Biochemist: The target is an HPt domain-containing protein from Monoglobus pectinilyticus, and the binder is a nanobody.

Target: MTIIEFWDELGIDKDEVSARFVGNMDLAAKCTMKYIDDNTFNELQTAMAEQNYSGIEIAAHTLKGVAGNLGFSEIQKIGQRMVDNVRANIYDSLDEDFEKLKIEQKKVCELAKQL

Starting binder: QVQLVETGGGLVQTGGSLRLSCKASGRLDDRYVSGWFRQAPGKERDFVAKIKWSDGSTTYADSVKGRFTISRDNASNMVYLLMNNLKPEDTAVYYCAAALDLPDDLEDPEFYIYWGQGTQVTVSS

Computed backbone of the complex, before any changes:
Amino acid sequence: MTIIEFWDELGIDKDEVSARFVGNMDLAAKCTMKYIDDNTFNELQTAMAEQNYSGIEIAAHTLKGVAGNLGFSEIQKIGQRMVDNVRANIYDSLDEDFEKLKIEQKKVCELAKQL
Amino acid sequence: QVQLVETGGGLVQTGGSLRLSCKASGRLDDRYVSGWFRQAPGKERDFVAKIKWSDGSTTYADSVKGRFTISRDNASNMVYLLMNNLKPEDTAVYYCAAALDLPDDLEDPEFYIYWGQGTQVTVSS
């Protein structure tokens, strides 16, 4: 599976993401694989289990930034909402948001195995 | 798209100072990390320093820590490398580079997307 086919399967705006990598498709694929192997999602999961709201904010902020750079717009949106809520001391929706985030993360990671 | 242009290289005596400048034509914002790399003849391109655009946090190679300072000016879209107490082993072509902010330390040049053409720094004994 090519990185372009990967983007198409996820409904990603391939023109926008390709432009960020200046058309370097090998780099885009390497960065995508780095995202999947990265520990930030696990750090977010740990912070959620511990109800560590500062840790949730930090991990979600990192995840949304990297996901946005790679074109994972649903992960970016959910991560931003979690950050905004923690900053506002609003914690009652975090569990629901994290469940949605796990679904999107799993979808990205499963498809990326075919890169 | 972004183009990077380095200036400020030259010949300097041991113990001297230089300030390298990197002008970005195009938009660098909080999604990016700027870095400086250097390459001596016959060697690989080595990490020198990086700065995040989002919060200004910096990282330095051990060989330059305490002597070099990376900084940024968001208003002018500039990145600087102030090099103090220069040594002959600092002689290299210095490259300005930019990468998307990713989970890695971004000390590996492979993850940098934009590169300048480089500027020569020569430190005479």

Numbering runs sequentially along each chain, not by an antibody scheme. Where is the site?

Structural biologist: It is a mostly helical surface that includes the target's R20 to V22, L27, K30, C31, K34, D38 to T40, and several residues from H61 to L70. Every structure and outcome here is predicted, not measured. The starting binder has no reliable placement on the target, so its residues have no contacts to describe.

Biochemist: Give me a call on L102->V in the binder's CDR3: keep, cut, or indifferent?

Structural biologist: Indifferent; predicted binding is flat. The valine rests against the target's C31, but that brings no clear advantage, and the starting binder remains the running best.

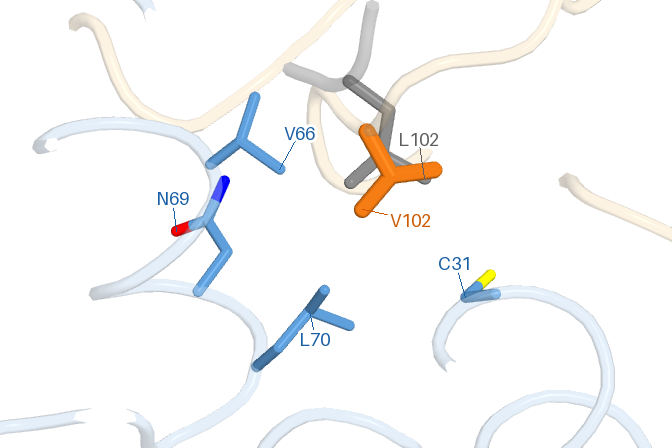
L102->V near the target's C31, V66, N69 and L70, with the old side chain gray, the new one orange and target residues blue. Here and below, any dashes link polar atoms that lie close in one sampled model; the text counts only contacts that most of the models share.

Biochemist: How do L100->W, D104->E and Y114->R, together in CDR3, affect recognition of the target?

Structural biologist: Predicted recognition suffers, so we drop them. This mutant has no dependable pose either, and no single substitution can be blamed.

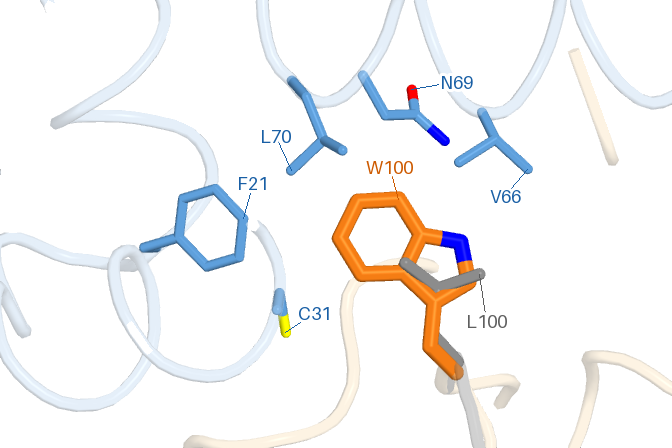
L100->W near the target's F21, C31, V66, N69 and L70, with the old binder laid onto the new pose.

Biochemist: Is the L102->R mutant a weaker or stronger partner?

Structural biologist: Weaker, the prediction suggests, and we leave it. A long, charged side chain may suit this position less than leucine or valine, but the placement is too uncertain to show why.

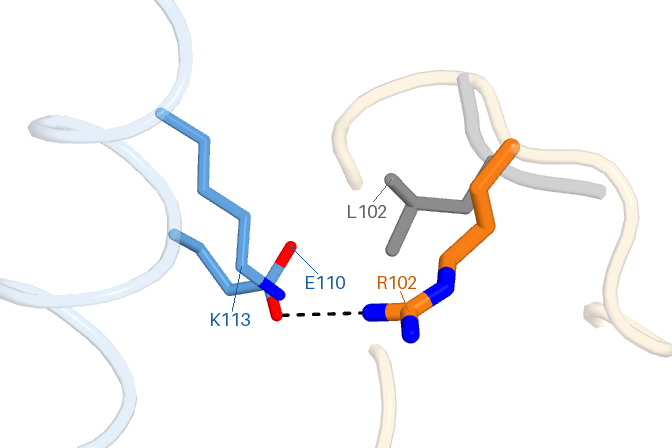
L102->R with the target's E110 and K113, the old binder laid onto the new pose.

Biochemist: Keep or cut E110->I, also in the binder's CDR3?

Structural biologist: Cut; modelled binding worsens. A negative charge gives way to a branched hydrocarbon, but the binder still finds no settled position, so there are no contacts to explain the loss.

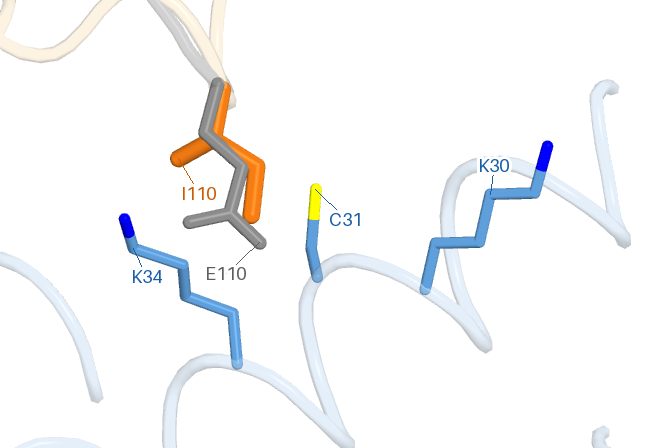
E110->I near the target's K30, C31 and K34, with the old binder laid onto the new pose.

Biochemist: What happens to recognition when L102->V is combined with P103->M and D104->N in the starting binder?

Structural biologist: It is predicted to improve greatly, making this the running best. V102 nestles against the target's C31, N69 and L70, M103 lies against C31 and K34, and N104 forms a backbone hydrogen bond to D38. Replacing proline may free the loop to fit, while losing the aspartate may ease repulsion from D38. Valine alone makes little difference, so the gain appears to need one or both of the others.

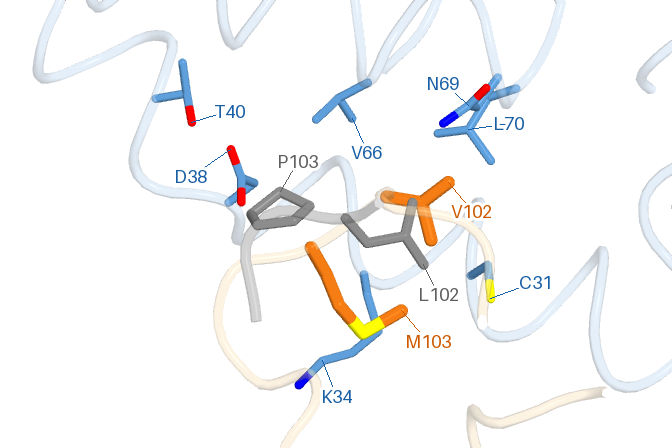
L102->V and P103->M among the target's C31, K34, D38, T40, V66, N69 and L70.

Biochemist: In this running best, the binder's E110 forms a salt bridge with the target's K30. Is E110->L a weaker or stronger partner?

Structural biologist: Much weaker in the model, so glutamate stays. Leucine only grazes the target's L27 and K30, and the binder's N104 loses its backbone bond to D38. The charge pair probably helps hold the whole loop in place.

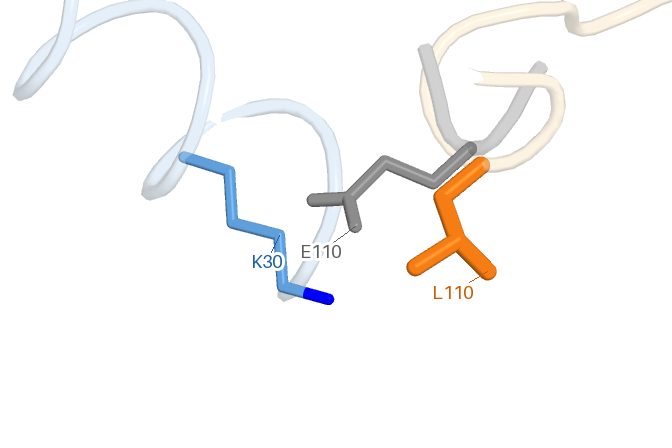
E110->L beside the target's K30.

Biochemist: The binder's L100, in CDR3, sits against the target's R20 and F21. Your call on L100->Q?

Structural biologist: Cut; predicted binding worsens sharply, and the binder no longer has a credible pose. A polar amide is probably a poor replacement for leucine against an aromatic ring and the hydrocarbon stretch of arginine.

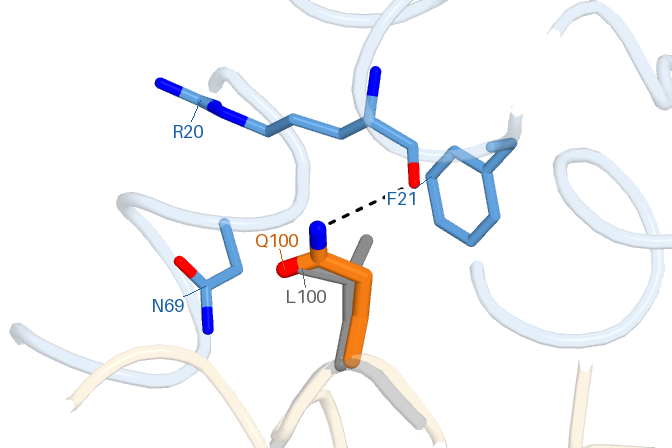
L100->Q near the target's R20, F21 and N69.

Biochemist: K52, in the binder's CDR2, has no consistent contact with the target. Help me understand the effect of K52->R on recognition.

Structural biologist: Computed recognition improves, and the arginine joins the running best. It keeps the positive charge and just brushes the target's T62, too faint a contact to explain the gain.

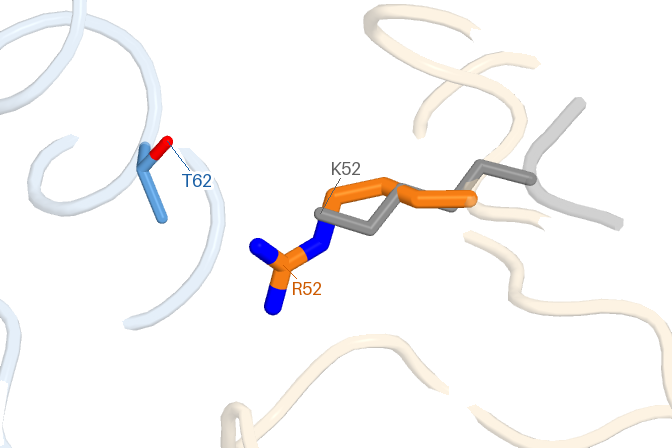
K52->R beside the target's T62.

Biochemist: The binder's F111, in CDR3, covers the target's K30, C31 and K34. Weaker or stronger with F111->L?

Structural biologist: Apparently neither, by prediction, so we retain phenylalanine. Leucine gives up C31 but still leans on both lysines. That suggests a nonpolar side chain along their stems is enough, with no strict need for a ring.

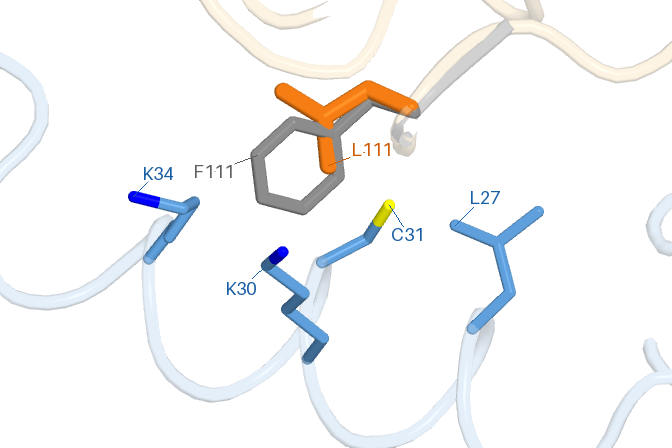
F111->L near the target's L27, K30, C31 and K34.

Biochemist: Keep or cut R31->Y, D101->T and N104->S as a set? The binder's R31, in CDR1, touches the target's N69 and lies near the like charge of R20. R31 and D101 each make a backbone hydrogen bond to N69, while N104 bonds to the target's D38 and T40.

Structural biologist: Cut; expected binding is far worse. Y31 lies against the target's G65 and N69, both backbone bonds to N69 survive, and S104 bonds to D38 but not T40. The binder's L100, V102 and E110 even gain packing against N69, F21 and K30, respectively. Losing the T40 bond might matter, but the contacts don't account for so large a drop or single out a substitution.

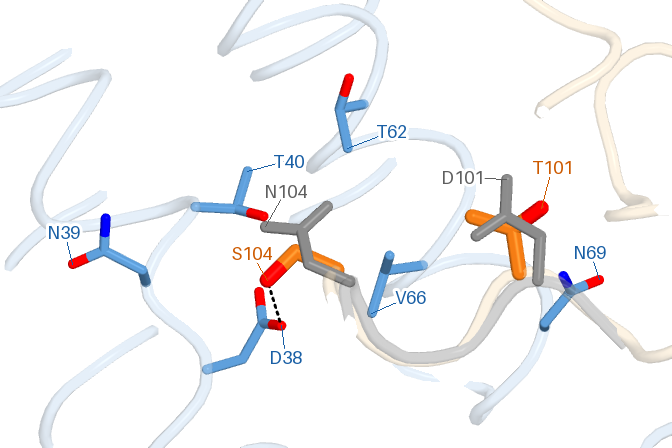
N104->S and D101->T near the target's D38, N39, T40, T62, V66 and N69.

Biochemist: Back to the binder's L100, against the target's R20 and F21. How does L100->S affect recognition?

Structural biologist: Predicted recognition suffers badly, and leucine stays. As with glutamine, the pose becomes unreliable. Two polar residues of different sizes fare similarly, which points to a need for nonpolar bulk here.

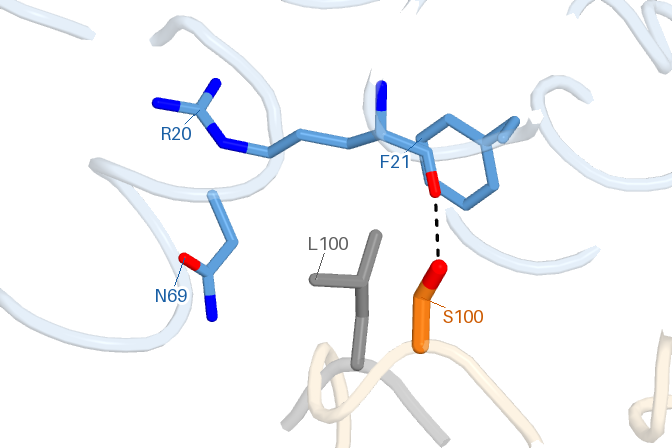
L100->S near the target's R20, F21 and N69.

Biochemist: Is a mutant with D101->G, F111->Y and Y114->N weaker or stronger? D101 has its backbone bond to the target's N69, F111 covers K30, C31 and K34, and Y114 rests on V22.

Structural biologist: Far weaker, according to the prediction, so none carries forward. G101 retains the bond, Y111 trades the target's K30 for L27, and V102 picks up F21, but N114 has no lasting contact. Uncovering V22 or loosening the loop with glycine could each be costly, though this mutant can't separate them.

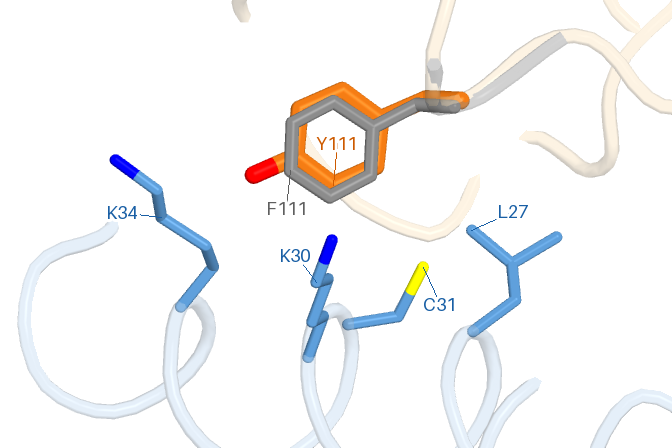
F111->Y near the target's L27, K30, C31 and K34.

Biochemist: Give me a call on S54->G, L100->I and D101->S. The binder's S54, in CDR2, skims the target's H61, L100 meets R20 and F21, and D101 bonds to N69.

Structural biologist: Cut; modelled binding falls steeply. G54 still skims H61 and S101 keeps the backbone bond, but I100 contacts N69 instead of R20 and F21. Leucine's shape may therefore matter along with its hydrophobicity, although the other substitutions could share the blame.

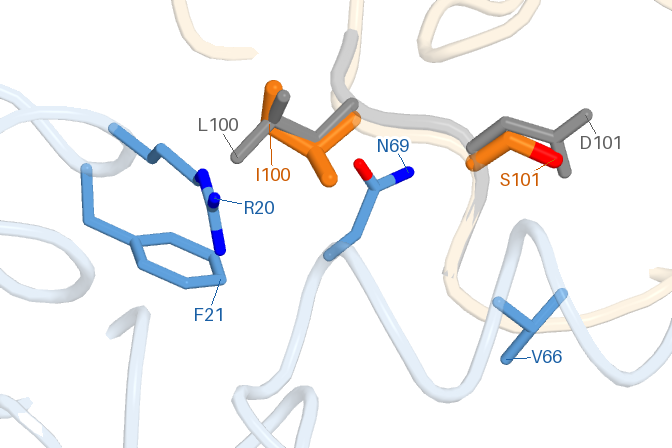
L100->I and D101->S near the target's R20, F21, V66 and N69.

Biochemist: What about recognition with D101->E and F111->Y, again starting from the backbone bond to the target's N69 and the ring over K30, C31 and K34?

Structural biologist: It suffers in the prediction, so we set both aside. E101 preserves the bond, but Y111 touches only C31. The binder's M103 loses C31, while V102 gains F21. Either the longer acid or the added hydroxyl may shift the loop's packing.

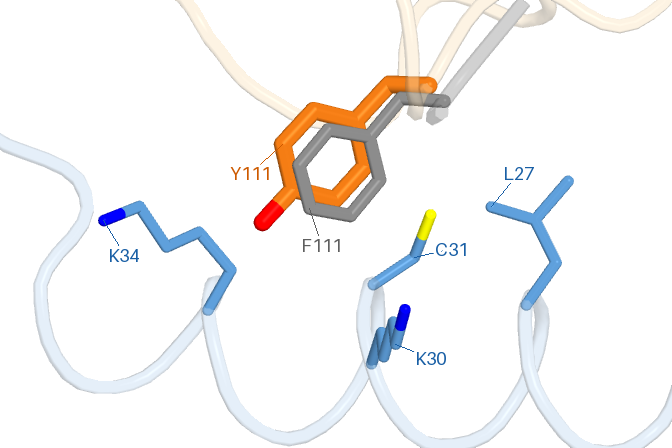
F111->Y alongside the target's L27, K30, C31 and K34.

Biochemist: The binder's D29, in CDR1, has no regular target contact, and I113, in CDR3, touches the target's L27. Do D29->N and I113->L make a weaker or stronger partner?

Structural biologist: Stronger, the model suggests, and both enter the running best. L113 reaches the target's F21 as well as L27. N29 still makes no stable contact, but the nearby R31 of the binder gains packing against R20 and another hydrogen bond to N69. Leucine may fill the nonpolar patch better, and asparagine may let CDR1 settle differently, but neither earns the credit alone.

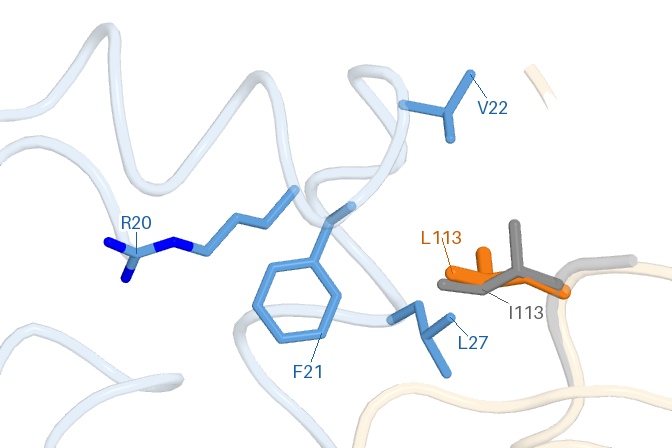
I113->L near the target's R20, F21, V22 and L27.

Biochemist: Keep or cut D101->Y, where the binder's aspartate makes that backbone bond to the target's N69?

Structural biologist: Cut; predicted binding worsens. Tyrosine holds the bond and adds contact with the target's V66, but the binder's N104 loses its hydrogen bonds to N39 and T40. The backbone bond survives every replacement at 101, so aspartate's value may lie in shaping the loop.

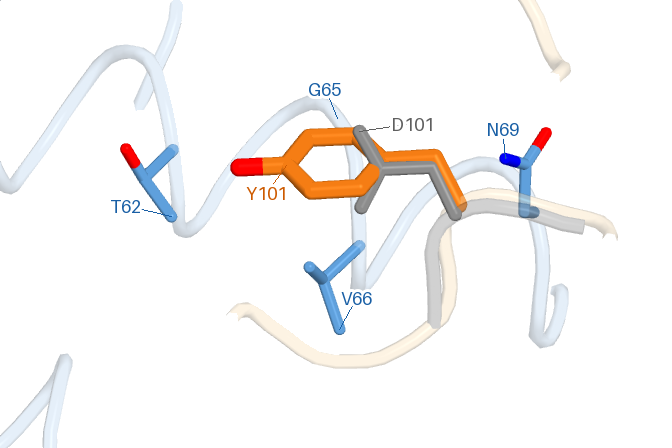
D101->Y near the target's T62, G65, V66 and N69.

Biochemist: Which design is best overall?

Structural biologist: The one carrying D29->N, K52->R, L102->V, P103->M, D104->N and I113->L. Its predicted binding is far better than the start's, and its interface is modelled with confidence.

Final binder: QVQLVETGGGLVQTGGSLRLSCKASGRLNDRYVSGWFRQAPGKERDFVAKIRWSDGSTTYADSVKGRFTISRDNASNMVYLLMNNLKPEDTAVYYCAAALDVMNDLEDPEFYLYWGQGTQVTVSS

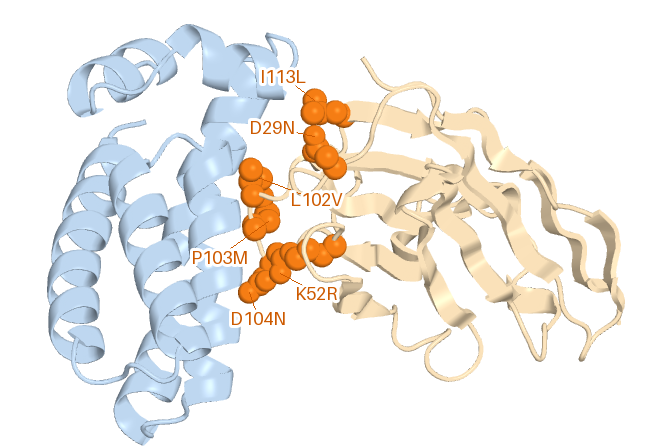
The final complex, with the target pale blue, the binder pale orange and side chains that differ from the start as orange spheres.

Biochemist: So what does this target want from a binder?

Structural biologist: The predictions favor an interface carried mainly by CDR3, with a nonpolar core. The binder's L100 covers the target's R20 and F21, V102 meets C31 and L70, and M103 meets C31 and K34. L113 spans F21 and L27, and Y114 covers V22. At 111, phenylalanine or leucine serves against K30 and K34.

Around that core, they favor an acid at binder position 110 to pair with the target's K30, and a neutral amide at 104, where asparagine bonds to D38, N39 and T40. The binder's R31 and D101 hold the target's N69, and arginine is preferred to lysine at 52, for unclear reasons.

They argue against polar residues at binder position 100, nonpolar ones at 110, arginine at 102 and tyrosine at 101. Other replacements at 101, and tyrosine at 111, also fare poorly, but appear only in combinations, so those warnings are less certain.